Mutating a nanobody against a cupin barrel protein

The target was a Cupin 2 conserved barrel domain-containing protein from Hymenobacteraceae, possibly a single domain of it.

Target sequence: MKMNIPEQLEFKDDKPATLQLKNTDKQHTIVIGLKKGQILKKHFSATPALLIVLKGLIAFEMEGTTTQVAALNTFDIPPTIPHEVTGVEESIFLLIKDKA

Starting nanobody: QVQLVESGGGLVQAGGSLRLACIASGRTSSIILMAWFRQAPGKEREFVAAIRWRSGRTYYGESVKGRFTISRDNAKNTVYLQMNRLKPEDTAVYFCAANVAVEDSDDEGGLTLFWGQGTQVTVSS

Co-folded model of the target and the binder:
Amino acid sequence: MKMNIPEQLEFKDDKPATLQLKNTDKQHTIVIGLKKGQILKKHFSATPALLIVLKGLIAFEMEGTTTQVAALNTFDIPPTIPHEVTGVEESIFLLIKDKA
Amino acid sequence: QVQLVESGGGLVQAGGSLRLACIASGRTSSIILMAWFRQAPGKEREFVAAIRWRSGRTYYGESVKGRFTISRDNAKNTVYLQMNRLKPEDTAVYFCAANVAVEDSDDEGGLTLFWGQGTQVTVSS
Repeated sequence: MKMNIPEQLEFKDDKPATLQLKNTDKQHTIVIGLKKGQILKKHFSATPALLIVLKGLIAFEMEGTTTQVAALNTFDIPPTIPHEVTGVEESIFLLIKDKA
Repeated sequence: QVQLVESGGGLVQAGGSLRLACIASGRTSSIILMAWFRQAPGKEREFVAAIRWRSGRTYYGESVKGRFTISRDNAKNTVYLQMNRLKPEDTAVYFCAANVAVEDSDDEGGLTLFWGQGTQVTVSS
């Protein structure tokens, strides 16, 4: 079934927007939307994840280092390391996570 | 909001064992993953072990694999860390951590990380 991400993703003032695309016992794919200045608060994953920016520009902070990731660029998120993501501008990105 | 309180730290001789506990309170129904991290003086906080709250799936740092066991008691909102064959390099403050889902999310995409205040483990040679 076709889905239009911008139409389905509801941006919010008080927290990041989220939209689940795929959630199986093996894989979890989530869309995150950030207004300018919004933060996906520091957290970690037990498994590796892939971040793919669809729109905008985000700042990815991990271990005291910040990396800016623009649309159509990716970032490999290592497991077990706390990180946070800030929308430098209004942004939409995917998180693709293993569950096992 | 989730609060985490650690206990069970102390002084132990190399080769010995300790069992840490972390009791969660507050909005505990939203906990997705609980974990232990540790921080030695002058070093970065290091991942030790994690357990997925509902499934019980466990994950371990390479330096503790085979010696430490993480477990949980969902009824008591408690996670444990059994530490065996302790070495002087295991000396650190051990912190309990929880990934807690944002109110409208039941997954890792909308998580907030909460920390306990830590418990000291000292392993003498």

The site combined target loops, including K15, K42 to T47 and P82, with strand residues such as H28 and K97. Target F44 was surrounded by the nanobody's L33 and A35 in CDR1, F37 and F47 in the framework, and N99 and L113 in CDR3. Numbering ran sequentially along each chain, not by an antibody scheme.

Every structure and every verdict on binding here came from prediction, not measurement. Each mutant was built on the working design, the best nanobody so far, and compared with it.

1. Y59V/E108D shortened two nanobody side chains. Y59 in CDR2 had rested on target A46 and T47, while E108 in CDR3 had held target K97 by a salt bridge and a backbone hydrogen bond. Predicted affinity fell sharply, and no reliable pose emerged. Either replacement may have lacked the necessary reach.

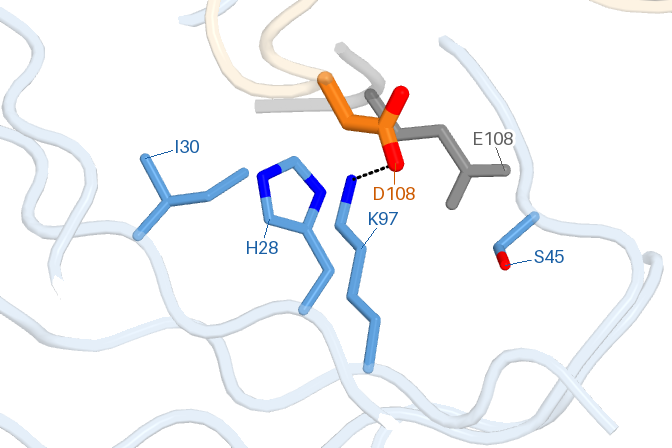
E108D near target H28, I30, S45 and K97, with the old side chain gray, the new one orange and target residues blue. Dashes in these pictures mark polar contacts in a single prediction; a bond that most other predictions lack is treated as absent in the text.

2. L113E changed a CDR3 leucine that lay against target K42, H43, F44 and P82 and shared a backbone hydrogen bond with K42. The calculation strongly disfavored it and could not place the nanobody with confidence. Burying a charge beside phenylalanine and proline was probably costly.

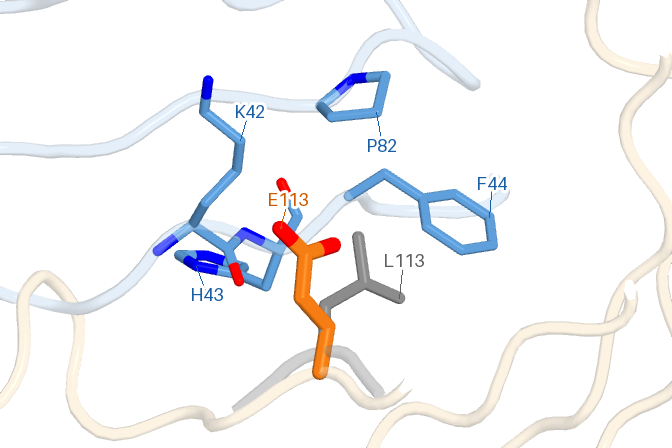
L113E overlaid on the earlier pose, with target K42, H43, F44 and P82.

3. A35M enlarged a CDR1 residue that touched target F44. This mutant came out far behind in the prediction, with no dependable pose. The crowded space around that ring likely had no room for methionine.

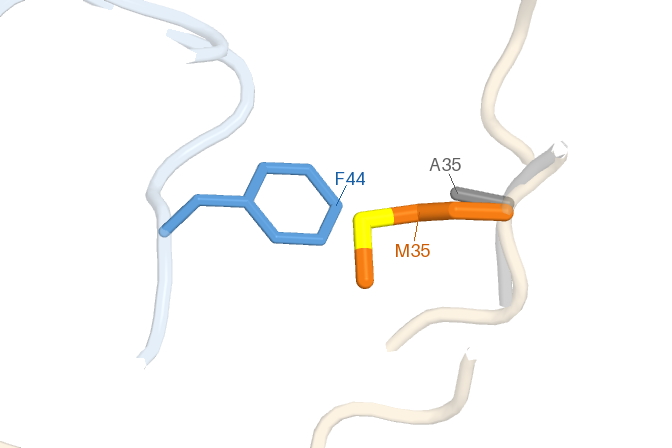
A35M overlaid on the earlier pose, beside target F44.

4. R57Y/L111R altered a CDR2 arginine that grazed target A100 and a CDR3 leucine that leaned on target H43. The pair was less likely to bind, by the model, and its pose was uncertain. Arginine may have been a poor packing partner for the histidine, but neither mutation was tested alone.

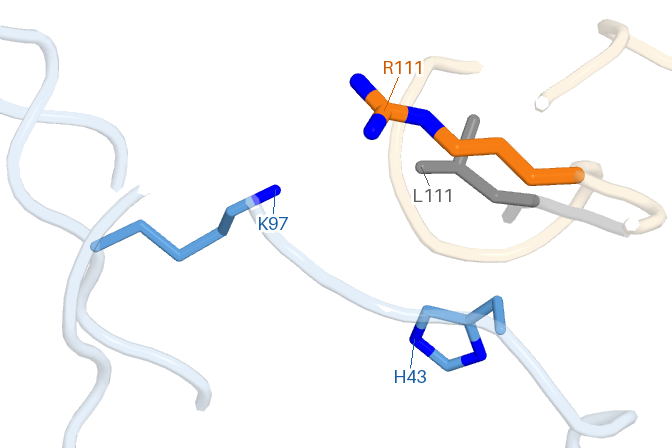
L111R with target H43 and K97.

5. E103A/L113F removed a CDR3 acid that brushed target K15 and put a ring in place of the leucine beside target F44 and P82. The combination was predicted to be very harmful. No convincing complex formed, perhaps because phenylalanine was too bulky, though the lost charge could also have mattered.

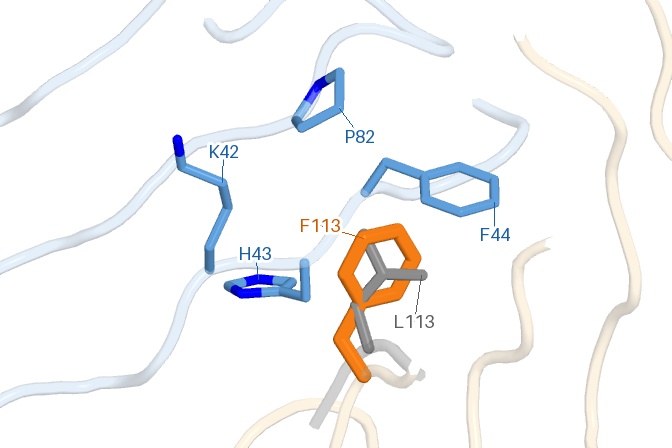
L113F with target K42, H43, F44 and P82.

6. G109L/L113Q made the same leucine polar and added a side chain to a CDR3 glycine that only skimmed target T18, I30, I32, L40 and K97. Predicted affinity dropped steeply, leaving the pose unresolved. Losing nonpolar packing at 113 was a plausible cause, but it could not be separated from G109L.

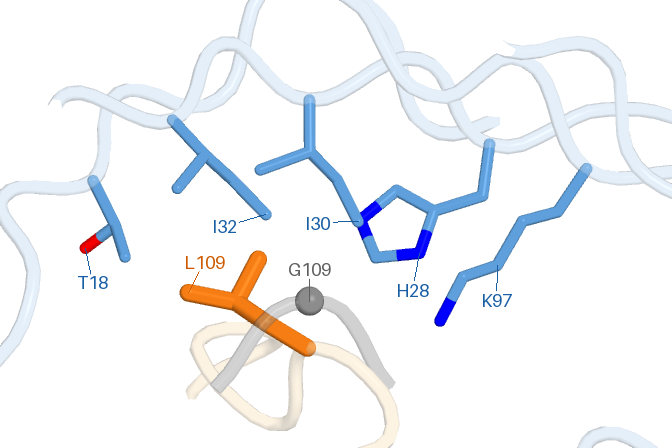
G109L with target T18, H28, I30, I32 and K97.

7. G109H changed only that glycine, at the edge of contact with the target's strands. The calculation disfavored it and gave no trustworthy pose. A rigid ring may have fitted that space poorly.

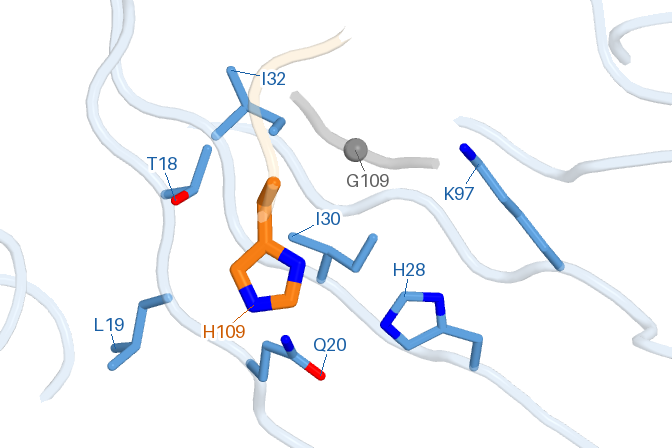
G109H overlaid on the earlier pose, near target T18, H28, I30 and K97.

8. Y59R/D104Y replaced the tyrosine on target A46 and T47, along with a CDR3 aspartate that formed a salt bridge to target K15. By the model, binding became much less likely. No firm pose was available, so lost aromatic packing and lost charge pairing both remained possible reasons.

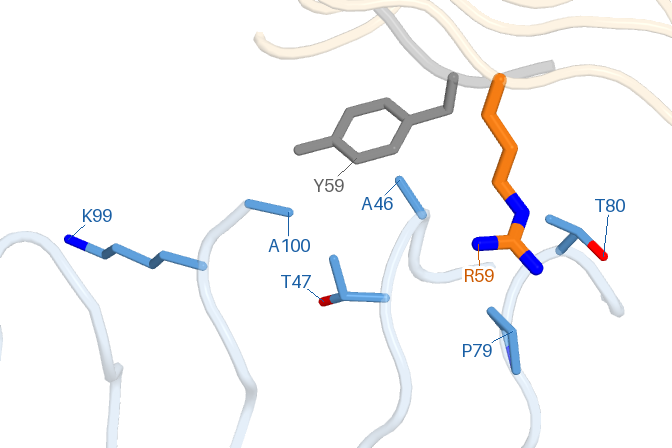
Y59R near target A46, T47, T80 and A100.

9. N99V/D106Y changed two CDR3 residues. N99 had touched target F44 and hydrogen-bonded to its backbone, whereas D106 had scarcely reached target Q20. The mutant fell far behind in the prediction and had no settled pose. Valine's side chain cannot make that bond, which may explain part of the loss.

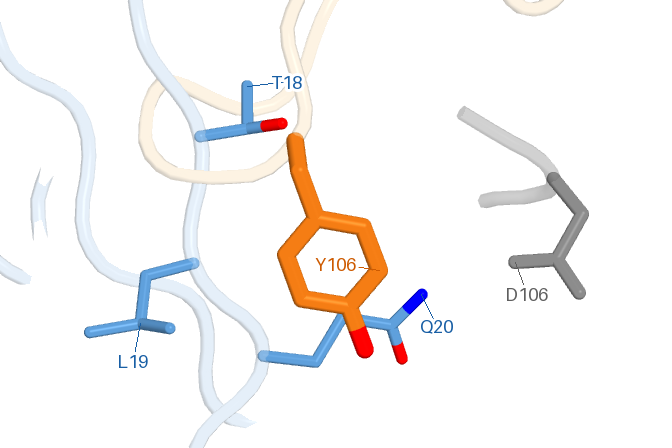
D106Y overlaid on the earlier pose, with target T18, L19 and Q20.

10. L113N swapped the leucine lying on target K42, H43, F44 and P82 for an amide of similar size. It was predicted to be severely harmful, and the complex was left in doubt. Since asparagine is neutral, the position seemed to need hydrophobicity and not merely the absence of charge.

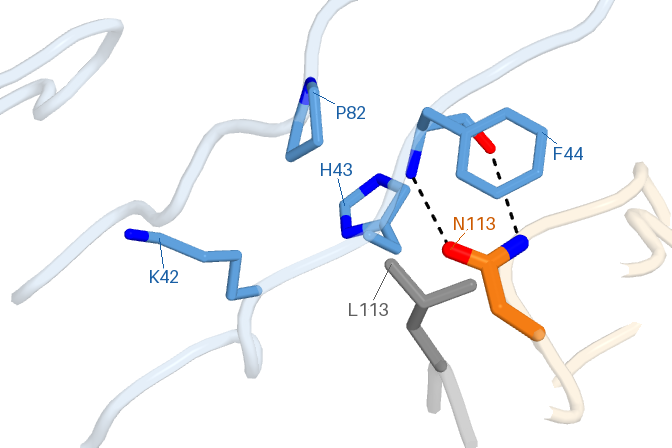
L113N with target K42, H43, F44 and P82.

11. R57I/D107A/G109L changed the arginine near target A100, the glycine over the strands, and a CDR3 aspartate that contacted target Q20 and hydrogen-bonded to H28. Predicted affinity fell. L109 settled against target T18, I30, I32 and L40, but I57 stayed marginal, A107 made no lasting contact, and the nanobody's E108 lost its salt bridge to target K97. The new packing apparently did not repay the polar losses.

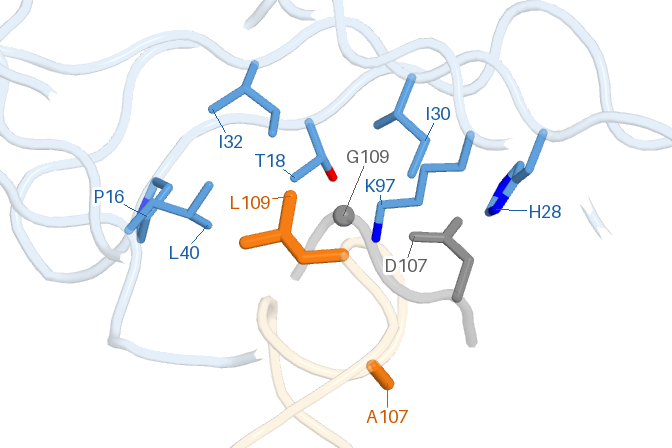
G109L and D107A near target T18, H28, I30, I32, L40 and K97.

12. N99F put an aromatic ring where asparagine had bonded to the backbone of target F44. The calculation disfavored it heavily and found no reliable arrangement. Added bulk and the missing hydrogen bond were both likely costs. The starting nanobody was still the working design.

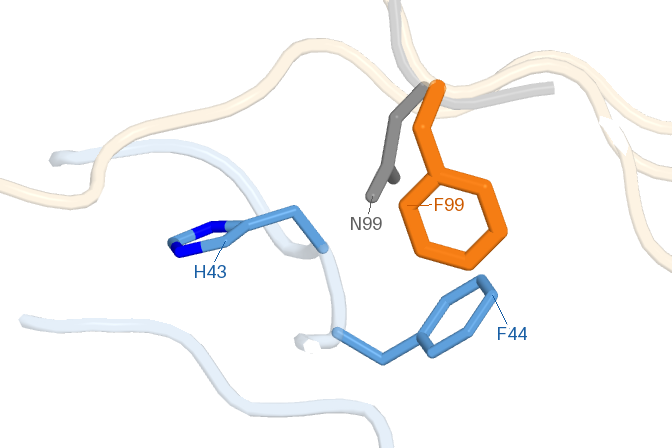
N99F overlaid on the earlier pose, with target H43 and F44.

13. G110L gave a side chain to a CDR3 glycine that lightly touched target T18. Predicted affinity rose, and this became the working design. L110 nestled against target P16 and T18, and the added nonpolar contact seemed to outweigh the loss of the salt bridge from E108 to target K97.

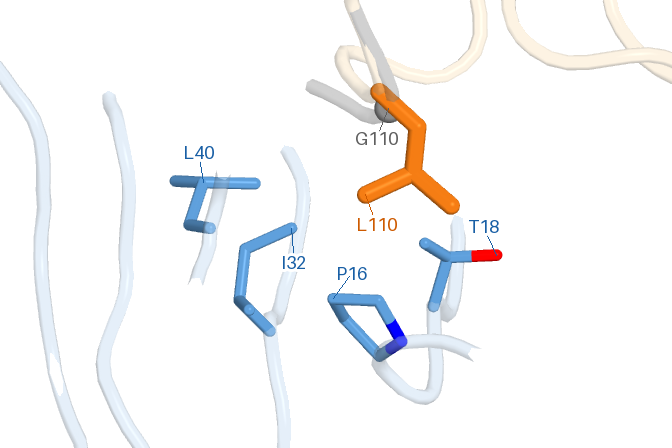
G110L with target P16, T18, I32 and L40.

14. N99Q/L111V lengthened the amide bonded to target F44 and shortened the leucine on target H43. The pair came out ahead in the prediction and was carried forward. Both new residues kept their predecessors' contacts, while A35 lost touch with target F44, and L113 lost its bond to target K42 and its packing on P82. These contacts did not explain the gain.

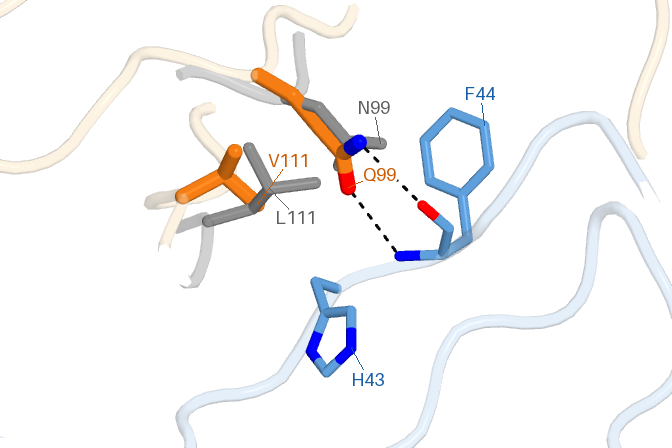
N99Q and L111V with target H43 and F44.

15. Q99Y replaced the new glutamine, which lay against target F44 and bonded to its backbone. Binding became far less likely, by the model, with no credible pose. As with phenylalanine, a large ring probably could not stand in for an amide here.

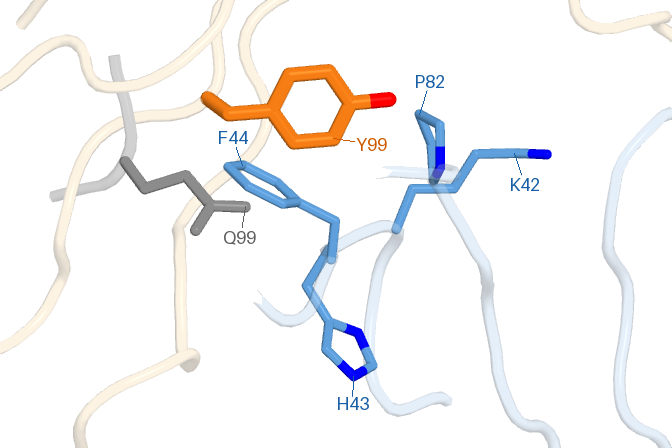
Q99Y with target K42, H43, F44 and P82.

16. R57N/S105T/G109N spanned CDR2 and CDR3. In the working design, R57 hydrogen-bonded to the backbone of target K99, S105 had no stable contact, and G109 grazed target I30. The calculation favored the mutant, and all three mutations were kept. N57 let go of the target, T105 brushed target K15, and N109 met target I30 and hydrogen-bonded to K97. Q99 and D107 also gained packing on target H43 and T18, respectively. A small amide at 109 plausibly suited this partly polar surface, though its share was not isolated.

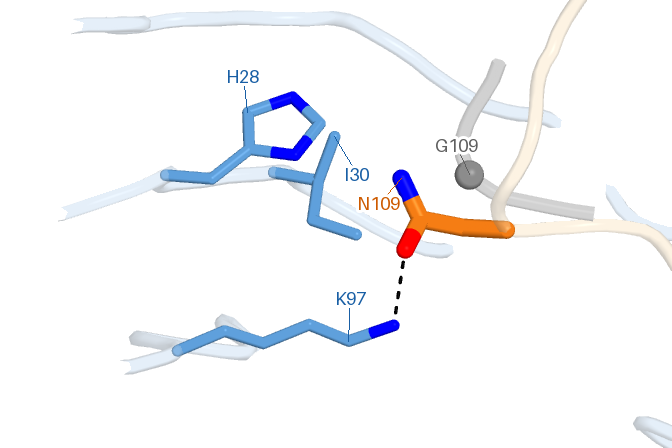
G109N with target H28, I30 and K97.

17. D104G/T112E changed two CDR3 residues: an aspartate whose backbone bonded to target K15 and a threonine just within reach of target K41. Predicted affinity held about level, and the working design stayed. G104 kept the bond, which needed no side chain, and E112 formed a salt bridge with K41. A35 and L113 regained packing on target F44 and H43, respectively, but N109 lost its bond to target K97, possibly offsetting the gains.

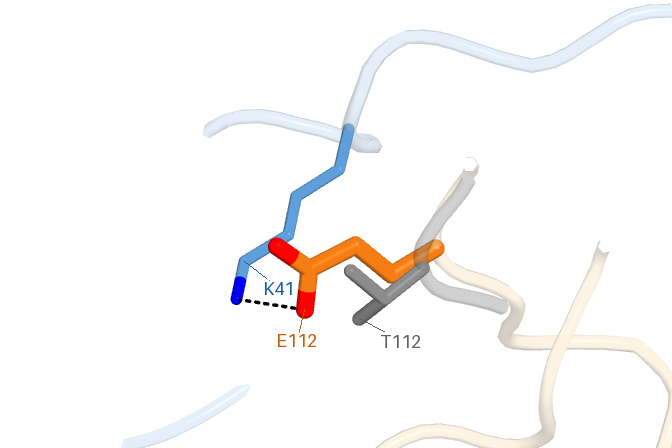
T112E with target K41.

18. I32V/D104G trimmed a CDR1 isoleucine with no persistent target contact and again removed the aspartate by target K15. The pair was predicted to be harmless but no help, and was not kept. V32 stayed off the interface, G104 only brushed K15, and L113 picked up target H43. Neither original side chain appeared essential.

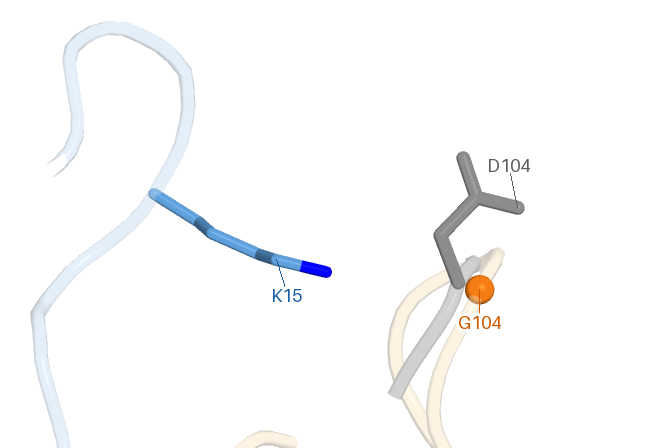
D104G with target K15.

19. T112E alone replaced the threonine that skimmed target K41. It came out roughly even in the prediction and was not adopted. The salt bridge to K41 and the extra packing by A35 and L113 reappeared, and N109 again lost its bond to target K97. This suggested that T112E itself traded one interaction for others.

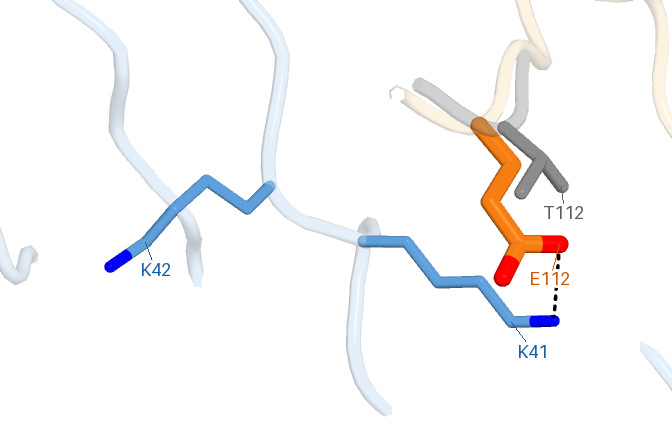
T112E with target K41 and K42.

The best design overall was mutant 16, carrying R57N/N99Q/S105T/G109N/G110L/L111V. It was far ahead of the start in the prediction, with a confidently modelled interface.

Final nanobody: QVQLVESGGGLVQAGGSLRLACIASGRTSSIILMAWFRQAPGKEREFVAAIRWRSGNTYYGESVKGRFTISRDNAKNTVYLQMNRLKPEDTAVYFCAAQVAVEDTDDENLVTLFWGQGTQVTVSS

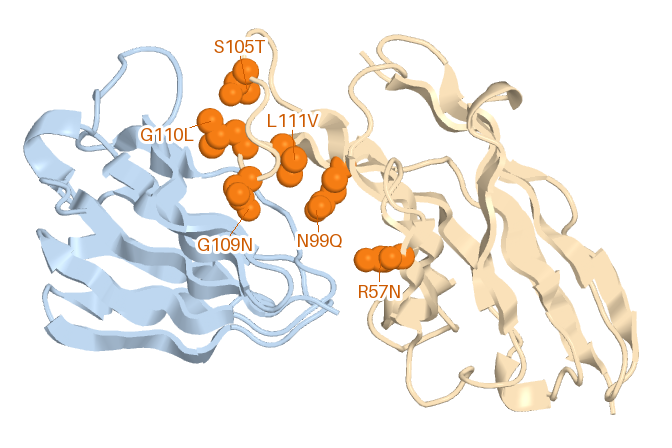
The final complex, with the target pale blue, the nanobody pale orange and side chains that differ from the start as orange spheres.

The predictions favored a binder that enclosed target F44 in hydrophobic side chains, here L33, F37, F47 and L113, with a small alanine at 35 and an amide at 99 to bond to the target's backbone. In CDR3, the preferred design put leucine at 110 against target P16 and T18, an aliphatic residue at 111 against target H43, and asparagine at 109 between target I30 and K97. It also retained Y59 on target A46 and D107 on target T18, although these were only ever mutated alongside other positions.

The clearest things to avoid, by the model, lay around target F44: a polar or charged residue at nanobody position 113, an aromatic ring at 99, or methionine's bulk at 35. Salt bridges appeared to count for less, since one to target K97 was lost in a favored mutant and a new one to target K41 brought no net predicted gain.